Student: The target is a bacterial nucleoside 2-deoxyribosyltransferase.

Target sequence: MIAYLSGAMENAPKEGREWREDISDWLKCELNHGSLDPVVMSKETAIKENAKNYRAWKTTHPEKFKLFIQKIIYSDLTAVISESDYLICLWDENVIRGGGTHAEVTFAFWYKKPVYLVNNLNEIELSSWIEGCTDTIFESFSTLKQFLKIKYGK

Starting binder: QSRESIEALKQALRDTIYEKIKEIYREKGQEPPSKETVEKVLKKLSARELNSFLKALKKIIKTYEESQ

In silico complex, binder last:
Amino acid sequence: MIAYLSGAMENAPKEGREWREDISDWLKCELNHGSLDPVVMSKETAIKENAKNYRAWKTTHPEKFKLFIQKIIYSDLTAVISESDYLICLWDENVIRGGGTHAEVTFAFWYKKPVYLVNNLNEIELSSWIEGCTDTIFESFSTLKQFLKIKYGK
Amino acid sequence: QSRESIEALKQALRDTIYEKIKEIYREKGQEPPSKETVEKVLKKLSARELNSFLKALKKIIKTYEESQ
């Protein structure tokens, strides 16, 4: 089975690479599950498209930036809809300013992919929409890992 | 309403959760983790979070019942 790793990128420290690497390693070692890591995917797309400096294009070449971001969006949504079996979502204050995580969670819900959400905010701050899209909400990755081992483990 | 009543409710929920975990592992033909291991994770959870976790486990059990 394959997990898509949803969460903040642009607004997160190191694009949220560290938690994604940790959970990817855990999924492989403990469940023999694959993962779809959008940080890795976006870097691969940037290399393929000769677009390593694309973040600067937001101000210098806005149309070029938009075309490149559309490629990232198509790639991420394809991974959620067509390639993943379930989502793992880190919900922290870094996702509030962006829209990508909201969309990924919503598409997962629509296409009947279970969403397992780690909520790093208090319950009052989680919107009814996002809560409604989730299968289960966890307070930590430790609790999530325990649940996934119960559900998917050998 | 008292702190002792709330803690007793949470402990009852954790005990029920462990019983459901044992049931899930029985359906898989596997040995469950120790209660101590599970308790370390669950002791951090509020009563609402424990209820949510229990509901998720019951959903897993229902899928085994429906596949038979």
């Amino acid at each position: 089975m394959i997990a898509y790793l949803s969460g903040a990128m642009e607004n997160a420290p190191k694009e949220g690479r560290e938690w994604r690497e940790d959970i990817s390693d855990w999924l492989k070692c403990e469940l023999n599950h694959g993962s779809l890591d959008p940080v890795v995917m976006s870097k691969e797309t940037a290399i393929k498209e000769n677009a390593k400096n694309y973040r600067a294009w937001k101000t210098t070449h806005p149309e070029k930036f938009k075309l490149f971001i559309q490629k990232i969006i198509y790639s991420d949504l394809t991974a959620v809809i067509s390639e993943s079996d379930y989502l793992i979502c880190l919900w922290d204050e870094n996702v509030i300013r962006g829209g990508g995580t909201h969309a990924e969670v919503t598409f997962a819900f629509w296409y009947k992919k279970p969403v397992y959400l780690v909520n790093n905010l208090n319950e009052i701050e989680l919107s009814s929409w996002i809560e409604g899209c989730t299968d289960t909400i966890f307070e930590s990755f430790s609790t999530l890992k325990q649940f996934l081992k119960i559900k998917y483990g050998k | 309403q008292s702190r002792e009543s709330i803690e007793a409710l949470k402990q009852a929920l954790r005990d029920t959760i462990y019983e459901k975990i044992k049931e899930i592992y029985r359906e898989k033909g596997q040995e469950p983790p120790s209660k101590e291991t599970v308790e370390k994770v669950l002791k951090k959870l509020s009563a609402r979070e424990l209820n949510s976790f229990l509901k998720a486990l019951k959903k897993i059990i229902k899928t085994y019942e429906e596949s038979q």

All structures and binding outcomes here are computed predictions, not measurements.

The first round makes I21L and E49Q in the binder. What happens?

Tutor: The pair is predicted to diminish binding sharply. Binder I21 originally packs on target I150, while E49 rests against target E139 and near the like charge of E123. Removing that charge sounds helpful, but the variant has no reliable pose, and neither substitution can be blamed alone.

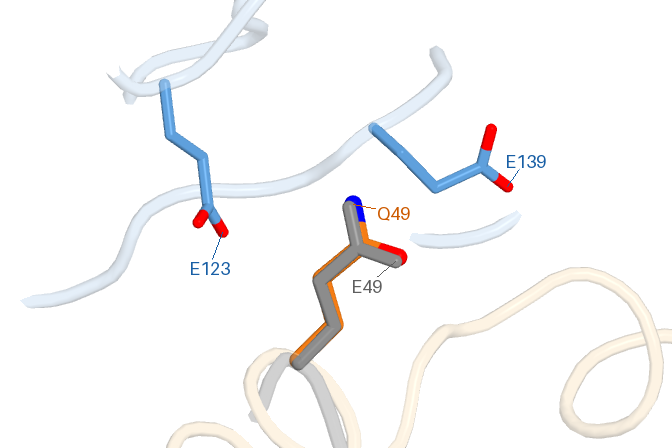
E49Q overlaid on the earlier pose near target E123 and E139, with the old side chain gray, the new one orange and target residues blue. Here and below, any dashes link polar atoms that lie close in one sampled model; the text goes by what most predictions agree on, which may be fewer bonds.

Student: What about I21M with A56E?

Tutor: Predicted binding again falls steeply. Binder A56, in helix 3, lies against target T136 and F147, where a long, charged glutamate may fit poorly. The contact with target I150 is altered too, and no dependable pose emerges to separate the effects.

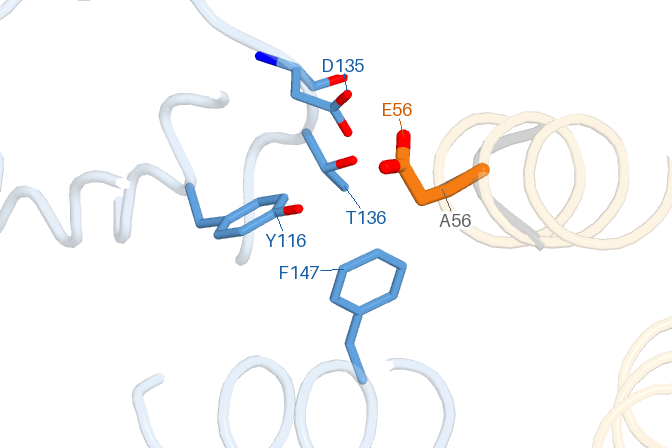
A56E overlaid on the earlier pose, with target D135, T136 and F147.

Student: And Q30L, in the loop after helix 1?

Tutor: This is predicted to boost binding greatly. The glutamine packs on target K154 and hydrogen-bonds to its backbone. Leucine keeps only the packing, perhaps suiting the lysine's hydrocarbon stretch better, while binder K59 gains a hydrogen bond to the backbone of target D135. The Q30L design becomes the reference, on which the next substitution is made.

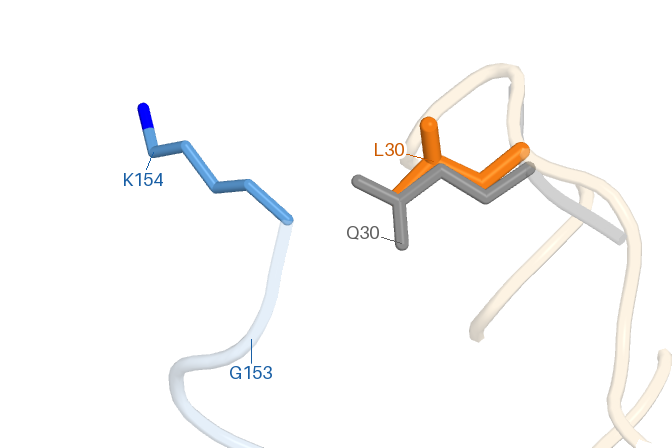
Q30L beside target G153 and K154.

Student: How does A56V fare?

Tutor: It is predicted to diminish binding severely. Alanine fits against target T136 and F147, but with valine the binder cannot be placed with confidence. Since this substitution comes alone, it suggests there is little room here even for a small branched side chain.

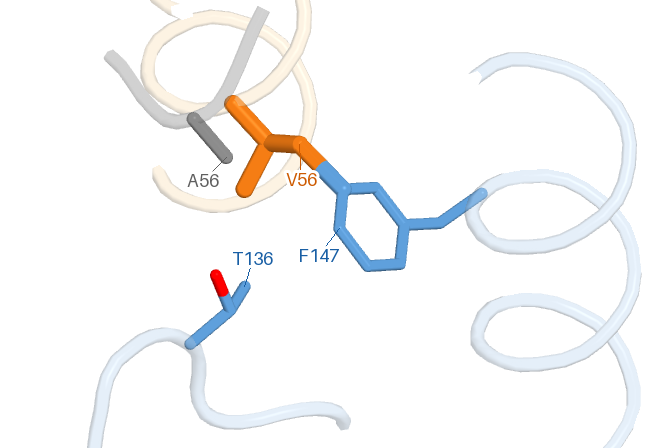
A56V with target T136 and F147.

Student: What does V38L do in helix 2?

Tutor: Modelled binding declines. Valine only grazes target Q146, and leucine makes no lasting contact. Binder R48 gains a salt bridge to target E139, and S52 a hydrogen bond to the backbone of target I137. However, binder V41 and L45 lose their packing on target T143 and E139, which may outweigh those gains.

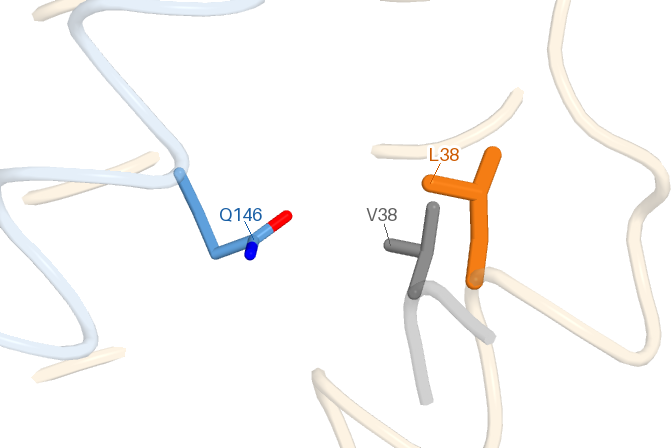
V38L near target Q146.

Student: Suppose F53M and A56K come together?

Tutor: A large drop in binding is predicted, with no trustworthy pose. Binder F53 nestles among target F138, T143, F147 and I150, and methionine lacks its broad ring. Lysine also brings bulk and charge to position 56. Either could be responsible.

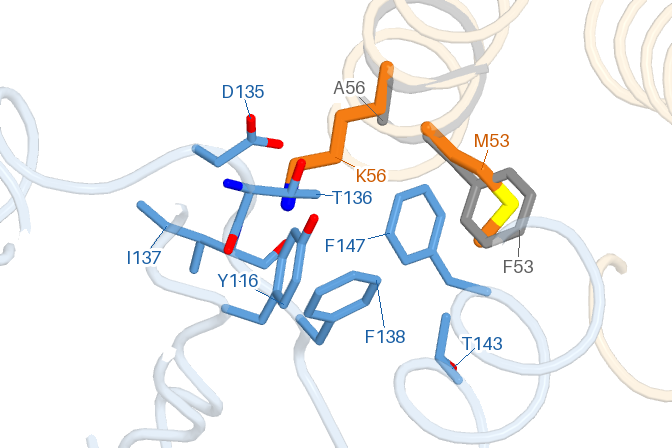
F53M and A56K overlaid on the earlier pose, with target T136, F138, T143 and F147.

Student: What comes of K28S with L45M?

Tutor: They are predicted to diminish binding heavily. Binder K28 hydrogen-bonds to the backbone of target I150 and G153, probably beyond serine's reach, and L45 packs on target E139. The variant's placement is too uncertain to tell which loss matters.

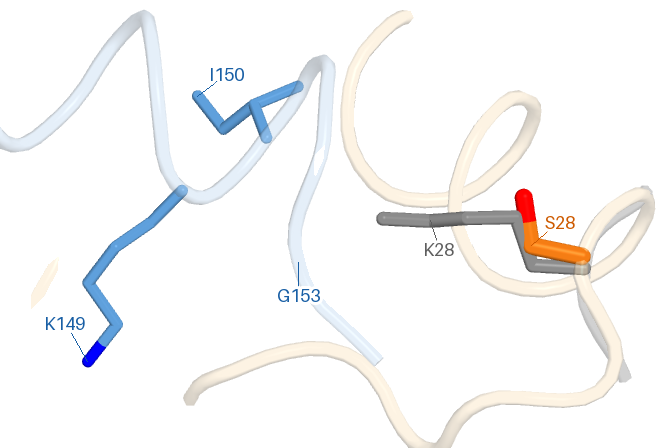
K28S overlaid on the earlier pose, with target K149, I150 and G153.

Student: And Y25K, in helix 1?

Tutor: Expected binding is much weaker. Like the tyrosine, lysine packs on target I150, and it adds a hydrogen bond to the backbone of target K149. Binder K28 trades its backbone bond to target G153 for one to K151, and binder V41 loses target T143. The ring may be better at holding these helices in place.

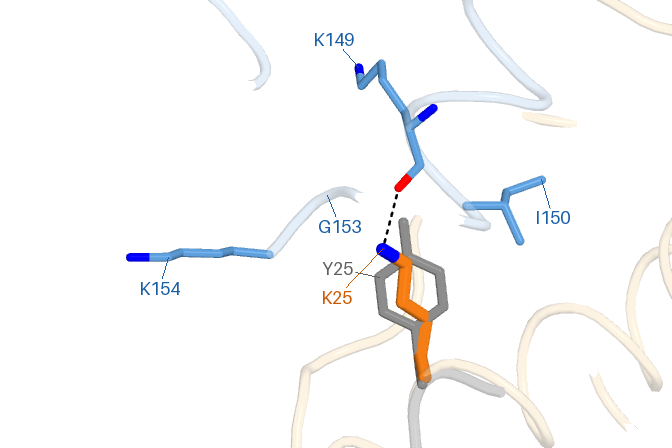
Y25K with target K149, I150, G153 and K154.

Student: This round pairs I21F with L42I. What is the result?

Tutor: The pair is predicted to diminish binding greatly, leaving no credible pose. In the reference, binder I21 meets target I150 and L42 just brushes target Q146. A ring at 21 might crowd the interface, but each replacement of I21 so far comes with a second substitution, so the cause stays open.

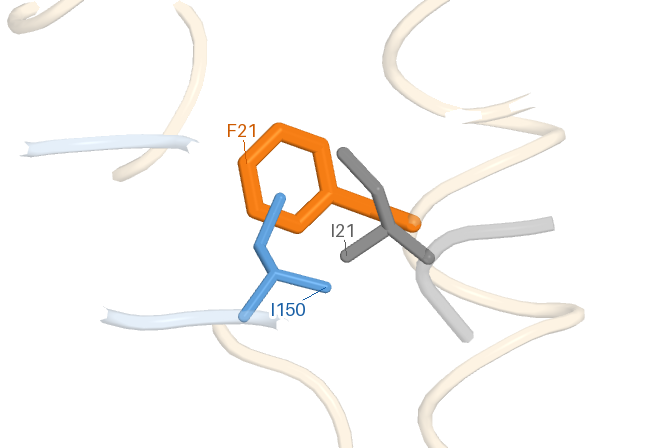
I21F beside target I150.

Student: What about F53Y?

Tutor: Adding that hydroxyl is predicted to boost binding. The ring still packs on target F138, T143 and F147, though no longer on I150, and it now hydrogen-bonds to target Q146. The backbone of binder V38 bonds to Q146 as well. Tyrosine seems to suit a nonpolar patch with a polar rim, and it joins L30 in the reference.

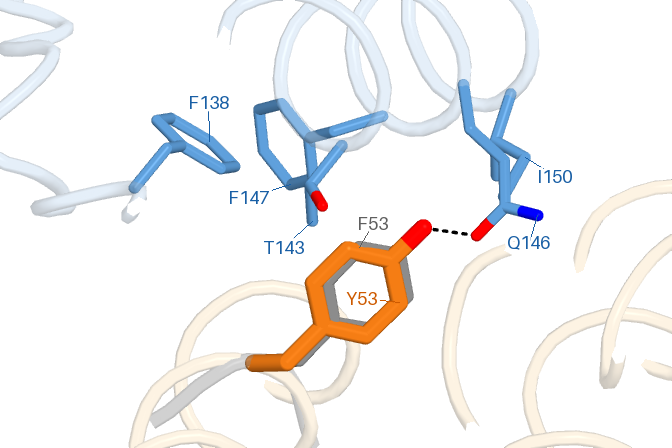
F53Y among target F138, T143, Q146, F147 and I150.

Student: How does L57K turn out?

Tutor: Predicted binding plummets, and the pose becomes unreliable. Binder L57, one helical turn from Y53, covers target F147 and I150. Lysine would put a charge against those oily side chains, where losing its surrounding water is probably costly.

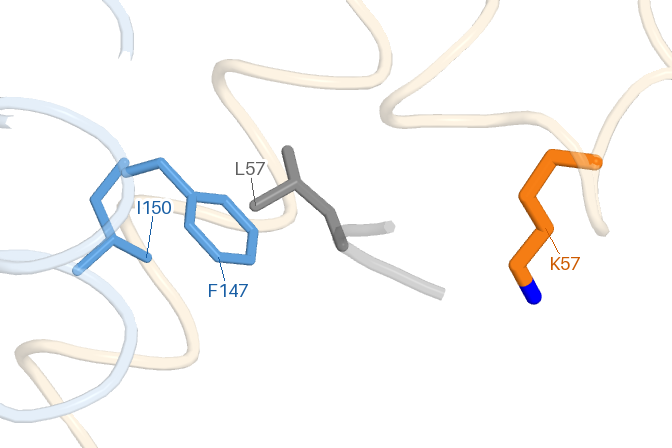
L57K overlaid on the earlier pose, with target F147 and I150.

Student: And L30K?

Tutor: It is predicted to diminish binding. Lysine keeps leucine's packing on target K154 and restores the backbone hydrogen bond that glutamine makes. Elsewhere, binder R48 gains a salt bridge to target E131, while binder E49 nears the like charge of target E123. Leucine outdoes both polar residues, so nonpolar character seems worth more here than that hydrogen bond.

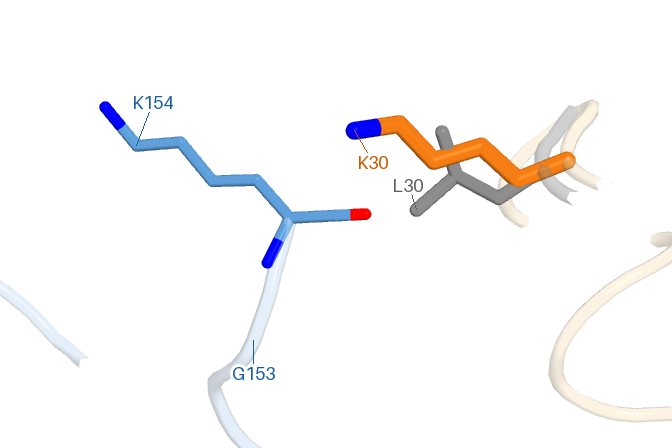
L30K beside target G153 and K154.

Student: What happens with S52R and A56G in helix 3?

Tutor: Together they are predicted to boost binding. Serine hardly reaches target I137, whereas arginine forms salt bridges with target E123 and E131. Glycine retains only faint contact with target T136 and F147, and binder K59 loses its salt bridge to target D135. The new charge pairing is a plausible reason, but neither substitution appears alone. Both enter the reference.

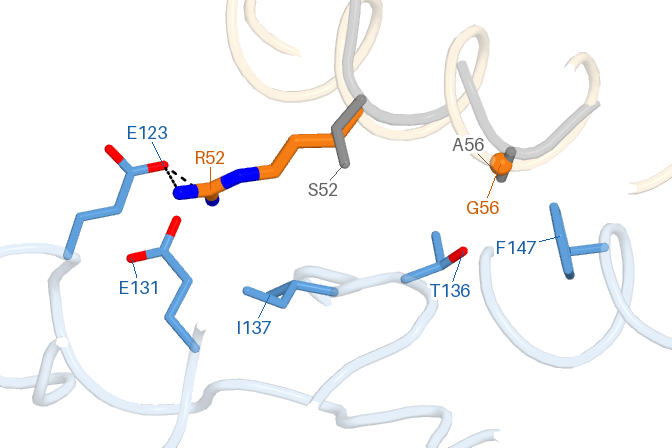
S52R and A56G with target E123, E131, T136, I137 and F147.

Student: What do R48K and K59R do?

Tutor: Binding is predicted to stay about the same. Lysine at 48 keeps the salt bridge to target E123 but loses the packing. Arginine at 59 keeps the backbone bond to target D135, adds packing and a salt bridge there, and hydrogen-bonds to target T136. The effects may cancel or simply be small, and the reference stands.

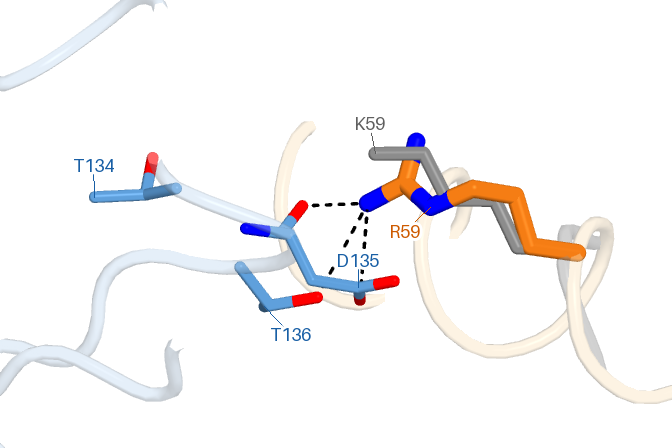
K59R with target T134, D135 and T136.

Student: And L45T, in the loop before helix 3?

Tutor: That is predicted to diminish binding drastically. Leucine packs on target E139, while the threonine variant finds no convincing pose. A shorter, more polar side chain may fail to cover that surface, or may unsettle the loop.

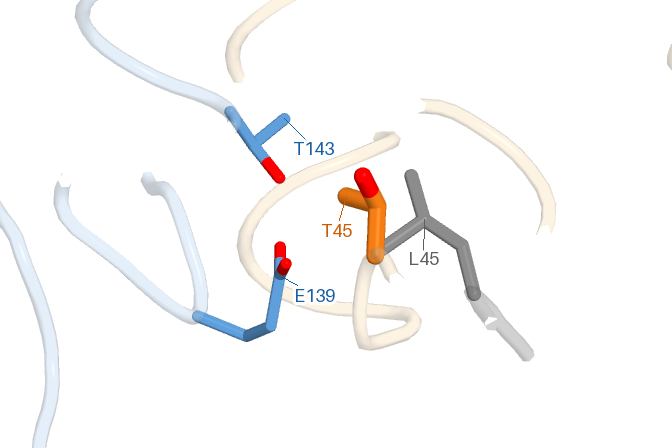
L45T overlaid on the earlier pose, with target E139 and T143.

Student: What about Y53F with L57I?

Tutor: Computed binding falls a long way, and the pose is uncertain. Phenylalanine cannot make tyrosine's hydrogen bond to target Q146, and isoleucine reshapes the side chain covering target F147 and I150. Earlier designs dock with F53, which casts suspicion on L57I, though this round does not isolate it.

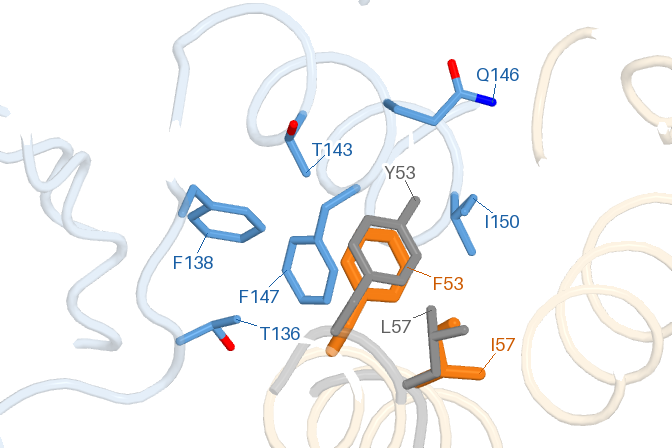
Y53F and L57I with target F138, T143, Q146, F147 and I150.

Student: How do K59R and T63E fare together?

Tutor: They leave predicted binding essentially unchanged. Arginine again adds contacts with target D135 and T136. Threonine at 63 has no stable contact, whereas glutamate forms a salt bridge with target K151 but sits near the like charge of target D135. Binder K28 also gains a bond to the backbone of target K151. More contacts bring no clear benefit, so neither substitution is kept.

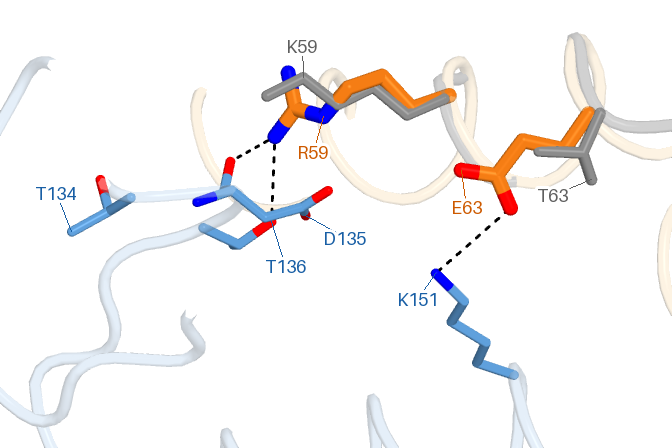
K59R and T63E with target T134, D135, T136 and K151.

Student: And E39D, in helix 2?

Tutor: No real change in binding is predicted. Neither acidic side chain makes sustained contact with the target, which probably explains why shortening it matters little. The reference keeps E39.

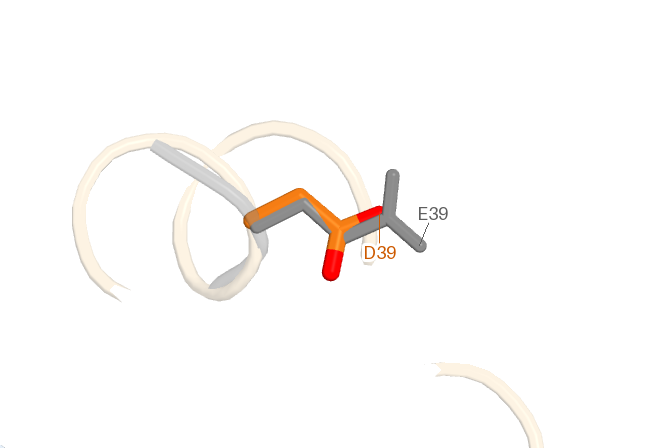
E39D, with no target residue close enough to be drawn.

Student: Which design comes out best overall?

Tutor: The one carrying Q30L, S52R, F53Y and A56G. It has a confidently modelled interface and is predicted to bind far better than the starting binder.

Final sequence: QSRESIEALKQALRDTIYEKIKEIYREKGLEPPSKETVEKVLKKLSARELNRYLKGLKKIIKTYEESQ

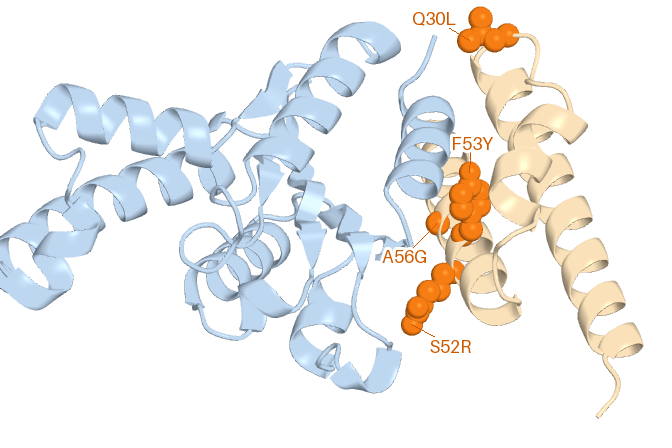
The final complex, with the target pale blue, the binder pale orange and side chains that differ from the start as orange spheres.

Student: So what does this target want from a binder?

Tutor: The predictions favor nonpolar cover over target F138, F147 and I150, supplied by binder I21, I24, Y25, Y53, L57 and I60. Tyrosine is preferred at 53, where it also hydrogen-bonds to target Q146. Leucines suit binder positions 30 and 45, against target K154 and E139, and position 56 does best with a tiny residue, alanine or glycine.

Around that core, the favored design sets binder R48 against target E123 and R52 against target E123 and E131, while binder K28 and K59 hydrogen-bond to the target's backbone.

The predictions argue against lysine at binder positions 25, 30 or 57, added bulk at 56, leucine at 38 and threonine at 45. Replacing I21 looks risky, although that evidence comes only from paired substitutions. Extra polar contacts around 59 and 63 offer no clear predicted gain, and are best treated as secondary to preserving the packed core.